# Binder variants against an acetyltransferase family protein

The target is an acetyltransferase family protein from Actinomycetes.

Target sequence: MSIPSNPEDGTGSGDVRTVELAEDERRYVLLIDGERVGTTAYVDHGAQRVFVHTEIDMNQSGKGLGSTLVSGALADVRARGLRVVAICPFTAAYLRGHREYDDIVDPVTPRLKADLREAHLL

Starting binder sequence: SSAFYFNEEDARNLEYLAFLFQMLLRAAREGDEEAFEKFAEQLVELARKWRKAMTPEFIDFLEDLREKVKDNPRMKELTEKALREVKALQ

The two are predicted to dock like this:
């Protein structure tokens, strides 16, 4: 059972975390109280959403922001009926510890990487 | 509800992994060999202590980095050294 979010506890646990899809930028964005603190960029290759780069604000380290960002992005990918490919080693490390996503994860292949490089998307 | 697969230490290591990749790419762009060496050593040390980092994609990142820095002999050498050390952990 998670602890209810309650402003009265007086810790950093009261922040509001939102993961949004910035589709025009081809990235998911993590916001804390409306401020952008992390992003994970993707390119689509058919039905595959290919995660290529992740950045987290280092002033916010130790708060689980990376996990929040990736879990929010993966929930959206699943809701859209897409597949995940993790070229970004950040996302790959996350998936290694989160086997509940195995049903939607496709492997990185040499052909996929070649296609993306030829399109200048890597 | 979902089970937590990452504890607080895993979450810190994941964010540190992102930091190290960001810093390596920045050092490569800026030609900062001293920073590149420092962050490459820290990346290998993270791989030693945190096995969730050890994915084929982690190796692929280092191989791609080697190509990005191929025209800088020192950074190429440092990247190749990091690759050897990480592969020895497997």
């Amino acid at each position: 059972m998670s602890i209810p979010s309650n402003p009265e506890d007086g810790t950093g646990s009261g922040d509001v975390r939102t993961v949004e899809l910035a589709e025009d930028e081809r990235r998911y964005v993590l916001l804390i109280d409306g401020e952008r603190v992390g992003t994970t960029a993707y390119v689509d290759h058919g039905a595959q959403r290919v995660f290529v780069h992740t950045e987290i604000d280092m002033n916010q380290s130790g708060k689980g922001l990376g996990s929040t960002l990736v879990s929010g992005a993966l929930a959206d990918v699943r809701a859209r009926g897409l597949r995940v490919v993790a070229i970004c080693p950040f996302t790959a490390a996350y998936l290694r510890g989160h086997r509940e996503y195995d049903d939607i994860v496709d492997p990185v292949t040499p052909r996929l990487k070649a296609d993306l490089r030829e399109a200048h998307l890597l | 509800s979902s089970a937590f697969y990452f504890n607080e230490e895993d979450a810190r290591n994941l964010e540190y992994l992102a930091f190290l990749f960001q810093m390596l790419l920045r050092a490569a762009r800026e030609g900062d060999e001293e920073a590149f060496e420092k962050f490459a050593e820290q990346l290998v040390e993270l791989a030693r202590k945190w096995r969730k980092a050890m994915t084929p994609e982690f190796i692929d990142f280092l191989e791609d980095l080697r190509e990005k820095v191929k025209d800088n002999p020192r950074m190429k050498e440092l990247t190749e050294k990091a690759l050897r050390e990480v592969k020895a952990l497997q």

Nothing here is measured: the structures and the effects on binding are all computed predictions.

## R12V/D64L

Does R12V/D64L improve predicted binding to the target?

No, it is a regression, so the starting design remains the parent, the best design so far. In binder helix 3, leucine cannot keep the salt bridge from D64 to target R117. Position 12 in helix 1 only grazes target G62, whether arginine or valine.

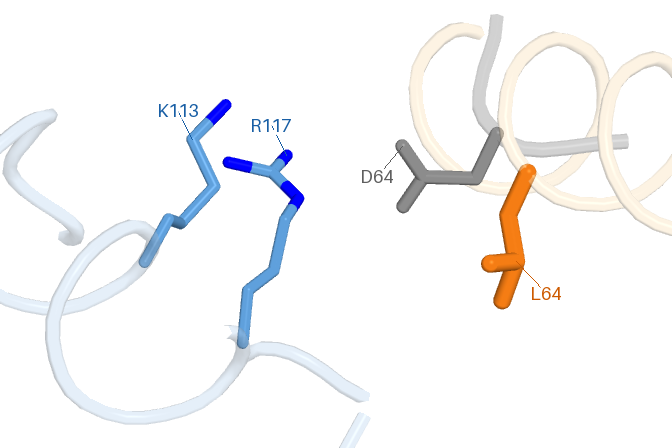
D64L near target K113 and R117, with the old side chain gray, the new one orange and target residues blue. Dashes in these pictures mark polar contacts in a single prediction; the discussion ignores those that don't recur across predictions.

## M54Y/D64Q

Does M54Y/D64Q leave binding intact?

No, it is predicted to impair binding. Binder loop residue 54 keeps its hydrogen bond to target R96, made through the backbone, while neutral Q64 loses the salt bridge to target R117. Either replacement could be responsible, and neither is kept.

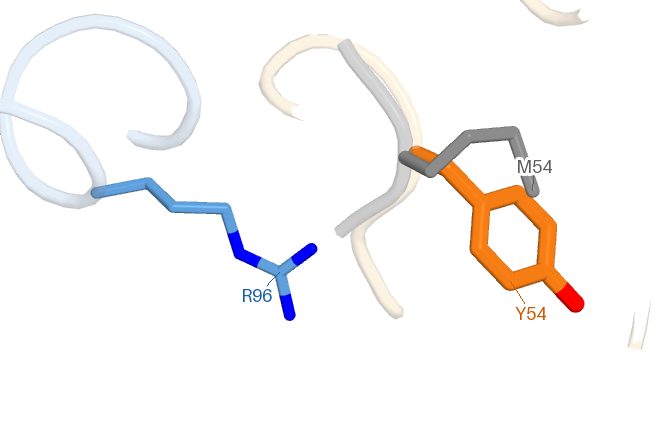
M54Y beside target R96.

## F58Y/D64W

Will the target be bound less tightly after F58Y/D64W?

No, tighter binding is predicted, and this variant becomes the parent. In binder helix 3, Y58 brushes target P89 as phenylalanine does, and W64 trades the salt bridge for a glancing contact with target L122. A backbone hydrogen bond to target R96 passes from binder R51 to K52. These contacts do not readily explain the gain.

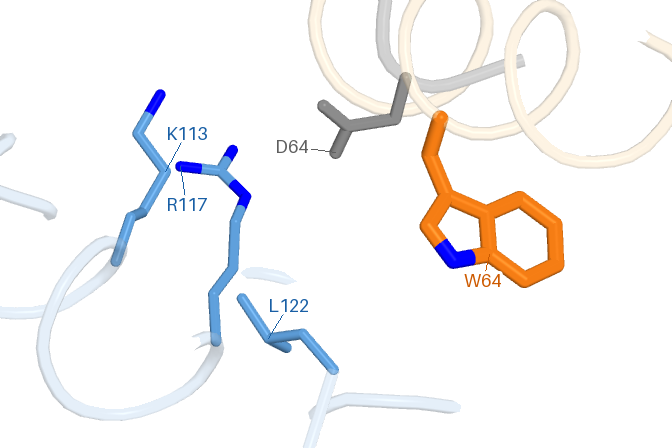
D64W with target K113, R117 and L122.

## F4R/A11G

Might F4R/A11G be expected to bind the target more poorly?

Yes, far poorer binding is expected, and the parent stands. Binder loop residue F4 rests against target H98 and R99, whereas arginine finds no lasting partner. G11 loses a faint contact with target S67, and binder W50 leaves target A93. Lost aromatic packing may combine with glycine's tendency to loosen a helix.

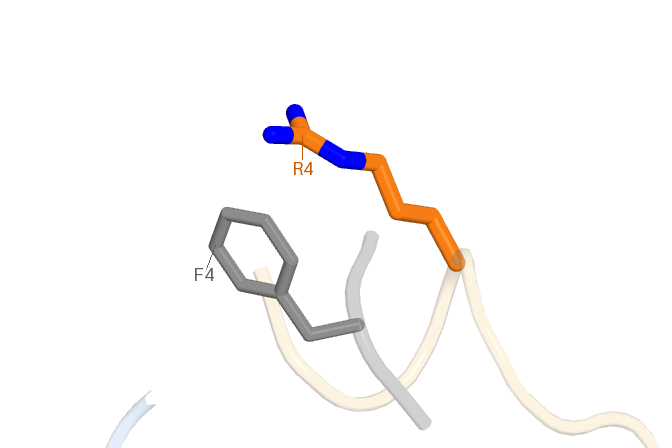
F4R, with the old binder laid onto the new pose.

## A11E

Would A11E strengthen the binder's grip on the target?

No, predicted binding stays roughly where it is, and the parent is unchanged. Glutamate reaches beyond alanine to hydrogen-bond with target S67 and H98. Binder E15, a helical turn away, loses its bonds to the backbone of target L65 and G66, which may cancel the benefit.

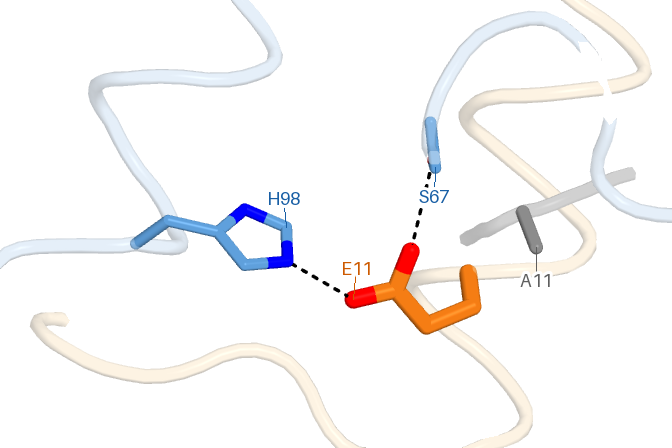
A11E with target S67 and H98.

## F4D/E57V

How does F4D/E57V fare against the target compared with the parent?

It fares far worse in the prediction and is set aside. Binder D4 still meets target R99 but no longer H98. In helix 3, V57 gives up target I87 and V108, keeps P89 and A92, and adds A93. Removing the ring at position 4 may again be costly, though its share is not isolated.

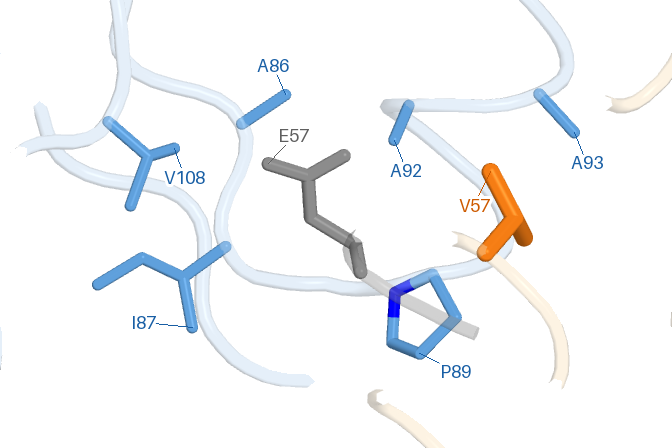
E57V among target I87, P89, A92, A93 and V108.

## F4Q

Does F4Q represent an improvement in modelled binding?

No, it is a step back, so binder F4 stays. Glutamine fails to hold target H98 and R99, and binder K52 loses its backbone bond to target R96. This lone replacement suggests that the flat, nonpolar ring supplies packing that a flexible polar side chain cannot.

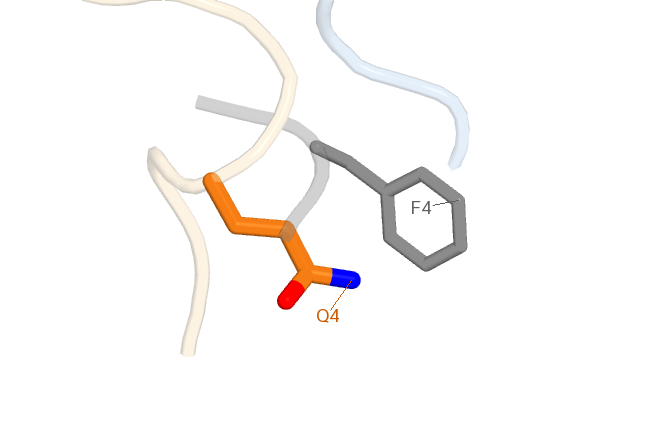
F4Q, with the old binder superimposed on the new pose.

## L17F/E57V

Is binding left intact by L17F/E57V?

No, computed binding suffers, and the pair is dropped. Binder F17 settles against target P89 and A93, which leucine only skims. V57 exchanges target I87 and V108 for A93 and R96, while binder E15 loses its bonds to the backbone of target L65 and G66. The losses may outweigh the closer packing.

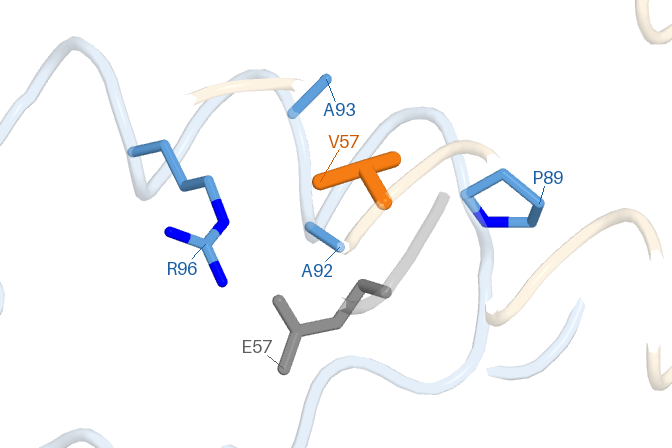
E57V near target P89, A92, A93 and R96, with the old binder laid onto the new pose.

## A18L

Will the target be held less tightly after A18L?

No, it is predicted to be held far more tightly, making this the new parent. In binder helix 1, alanine reaches only target F90, whereas leucine also meets T54 and I56 on a target strand. The branched side chain probably fills hydrophobic space that a methyl group leaves empty. The gain comes even though binder E15 loses its bonds to target L65 and G66.

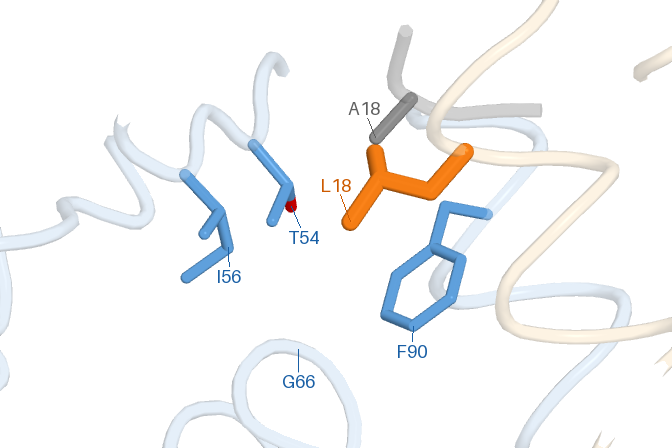
A18L among target T54, I56, G66 and F90.

## L18F/F21N

Should poorer binding be expected of L18F/F21N?

Yes, much poorer binding is expected, and the parent holds. Binder F18 keeps leucine's partners and adds target E55, while small, polar N21 retains little of the ring's contact with target P89. Binder M54 also loses its bond to target R96. Crowding at 18 and thinner packing at 21 could both contribute.

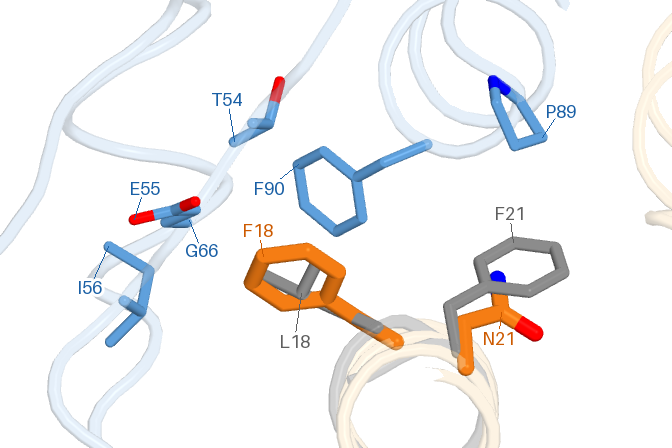
L18F/F21N with target T54, E55, I56, P89 and F90.

## F6L/E57W

Would F6L/E57W tighten the binder's hold?

No, it greatly weakens the predicted hold and is not kept. In the parent, binder loop residue F6 lies against target A93, R96, G97 and H98, and E57 against target I87, P89, A92 and V108. The variant cannot be placed reliably, so its contacts are unknown. Losing a ring at 6 or forcing one in at 57 might spoil the fit.

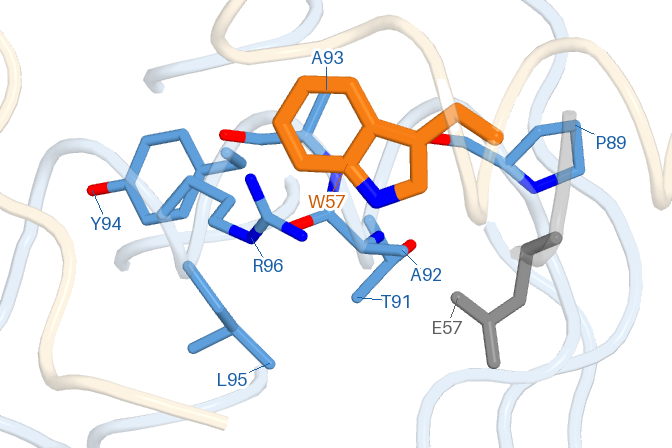
E57W near target P89, A92, A93 and R96, with the variant laid onto the earlier design's pose.

## L18F

How does L18F compare with the parent?

Its predicted binding is far worse, so leucine stays. The ring touches target E55 as well as T54, I56 and F90, but binder F6 and M54 lose contacts with target R96, and binder T55 leaves target A92. Phenylalanine seems too bulky or rigid here, perhaps levering other parts of the interface away.

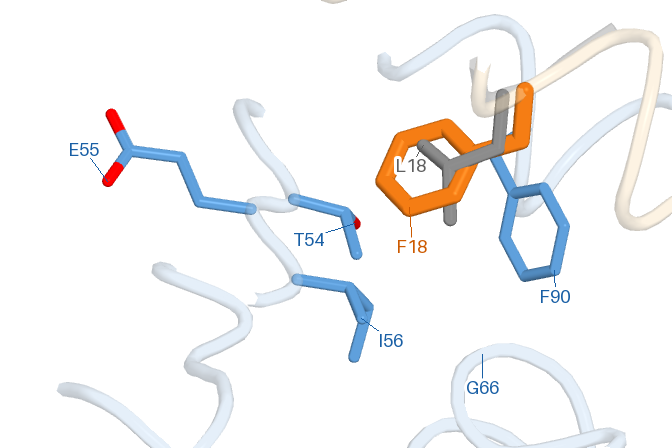
L18F among target T54, E55, I56, G66 and F90.

## A11E/L17F

Is A11E/L17F an improvement in computed binding?

Yes, and both replacements enter the parent. Binder E11 hydrogen-bonds to target H98, where alanine has no stable contact. F17 turns a light touch on target A93 into packing across P89, F90 and A93, a nonpolar surface suited to a ring. Binder E15 also gains bonds to the backbone of target G62 and K63. Neither replacement is tested alone on this parent, so the credit belongs to the pair.

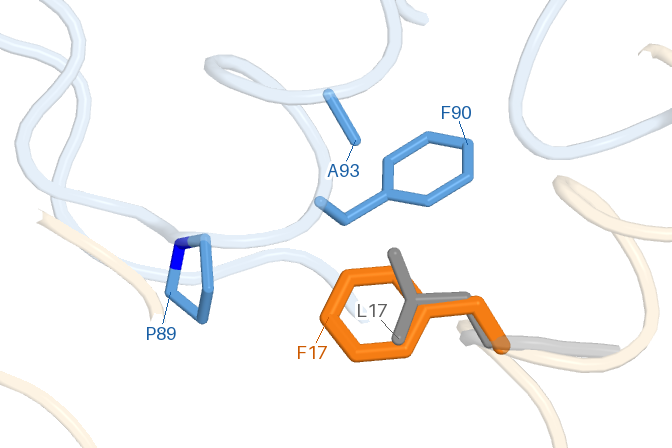
L17F against target P89, F90 and A93.

## E57V/Y58F

Does binding survive E57V/Y58F?

Yes, predicted binding is essentially untouched, and the parent is retained. Binder residue 57 moves from target I87, A92 and V108 to A93 and R96, and residue 58 loses its slight contact with target P89. Binder A53 gains a backbone bond to target R96, and binder M54 leans on target A93 and R96, which may compensate.

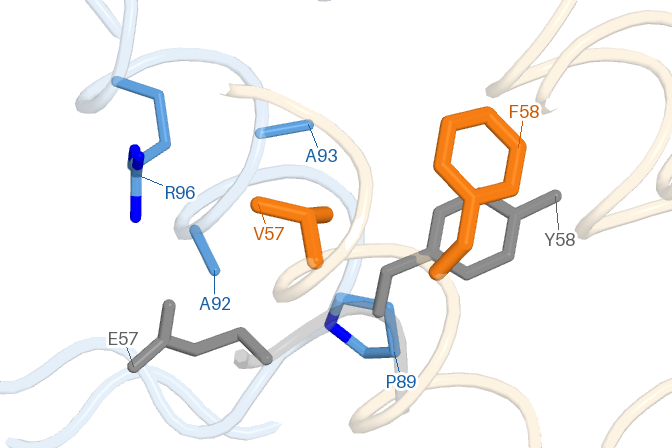
E57V/Y58F near target P89, A92, A93 and R96, with the old binder laid onto the new pose.

## E15H/L18S

Will E15H/L18S leave the target less tightly bound?

Yes, far less tightly in the prediction, so neither is carried forward. Binder E15 hydrogen-bonds to the backbone of target loop residues G62, K63 and G64, whereas histidine merely rests against G64, L65 and G66. Binder S18 keeps target F90 but loses T54 and I56. Both a polar anchor and a hydrophobic one appear to be compromised.

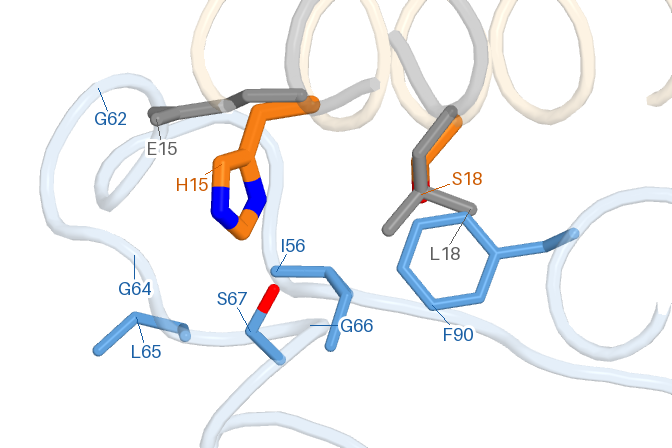
E15H/L18S with target I56, G62, G64, L65, G66 and F90.

## W64D

Might the W64D variant bind more poorly?

No, similar binding is expected, and the parent keeps W64. The tryptophan has no persistent target contact in this parent, and aspartate restores the salt bridge to target R117, while binder K52 loses its bond to target R96. The bridge seems to offer little net benefit.

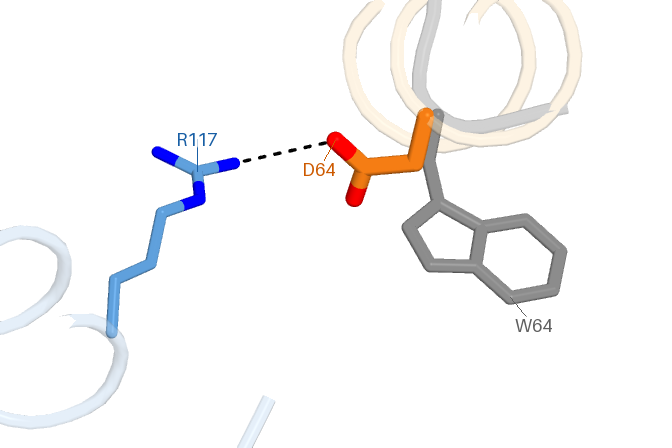
W64D beside target R117.

## E57V/W64D

Would E57V/W64D give the binder a stronger grip?

No, the modelled grip is about the same, and the parent stays. Binder D64 forms salt bridges with target K113 and R117, and V57 swaps target I87 and V108 for A93 and R96. Meanwhile binder E15 loses its bonds to target G62 and K63, and binder L18 leaves target T54, possibly offsetting the added charge pairing.

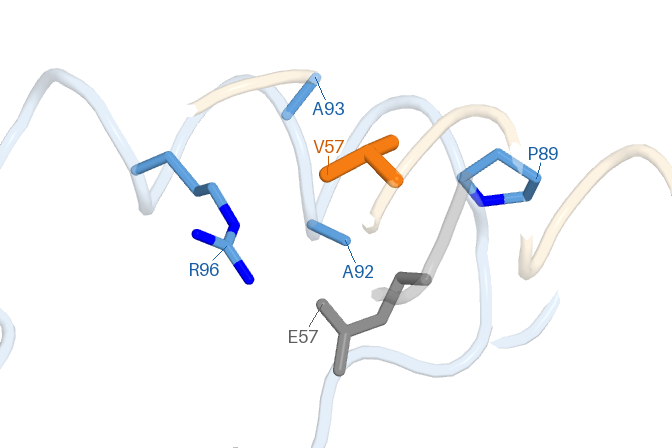
E57V with target P89, A92, A93 and R96, with the old binder superimposed on the new pose.

## F17M/F21M

How does F17M/F21M fare beside the parent?

It is predicted to fare about equally and is not adopted. Binder M17 keeps target A93 but loses P89 and F90, while M21 keeps target P89 but loses H53. Flexible, nonpolar methionines apparently cover this surface well enough to stand in for the rings.

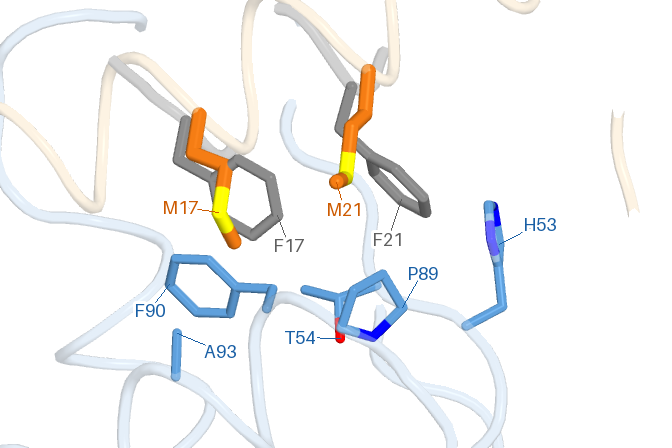
F17M/F21M with target H53, T54, P89, F90 and A93.

## E11T

Does E11T bring an improvement in predicted binding?

No, it is a regression, and glutamate stays. The shorter threonine loses the hydrogen bond to target H98, and binder E15 loses its bonds to target G62 and K63. Since alanine matches glutamate in an earlier parent, the H98 bond may not be the whole reason; threonine's branching, often awkward in a helix, could also matter.

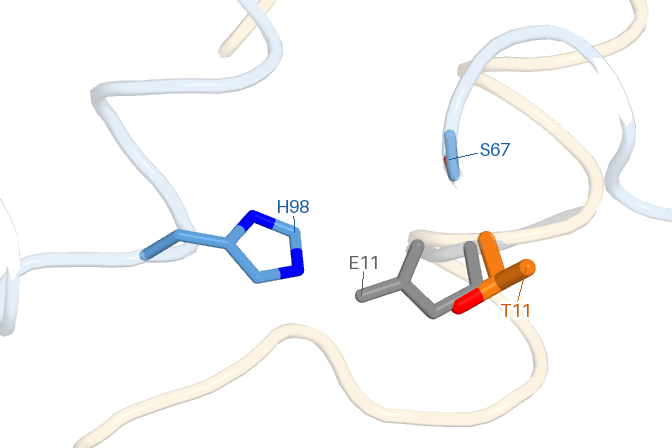
E11T near target S67 and H98.

## The best design and what this target wants

The best design carries A11E/L17F/A18L/F58Y/D64W and is predicted to bind far better than the start.

Final binder sequence: SSAFYFNEEDERNLEYFLFLFQMLLRAAREGDEEAFEKFAEQLVELARKWRKAMTPEYIDFLEWLREKVKDNPRMKELTEKALREVKALQ

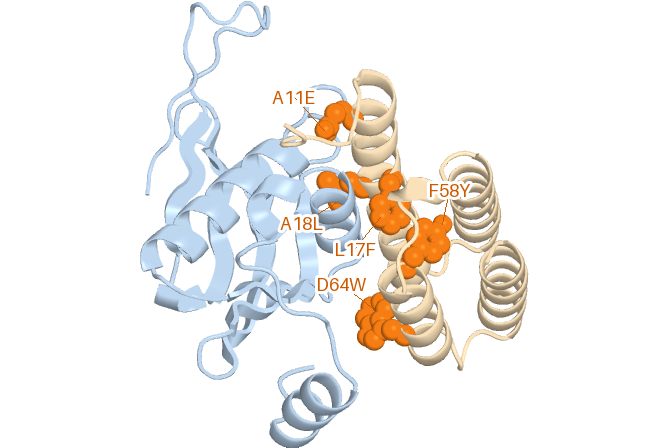
The whole final complex, with the target pale blue, the binder pale orange and side chains that differ from the start as orange spheres.

The predictions favor a binder whose first helix lays nonpolar side chains at 14, 17, 18 and 21 across target P89, F90, A93 and Y94. The clearest preference is for leucine at 18, which spans target T54, I56 and F90; alanine appears too small and phenylalanine too large. Positions 17 and 21 are more forgiving, accepting paired phenylalanines or paired methionines.

Around this patch, the favored design bonds binder E15 to the backbone of the target's G62 to G64 loop, binder E11 to target H98, and binder Q22 to the backbone of target I56. Its loops keep F4 and F6, although only F4 is tested alone, and hold target R96 through the backbones of K52 and M54. In helix 3, binder D60 pairs with target K113, position 57 tolerates valine in some combinations, and a salt bridge from 64 appears optional.

The predictions argue against polar replacements at binder position 4, threonine at 11 and phenylalanine at 18, as well as the pairs E15H/L18S and F6L/E57W. They favor side chains that fit the available space while leaving the rest of the interface seated.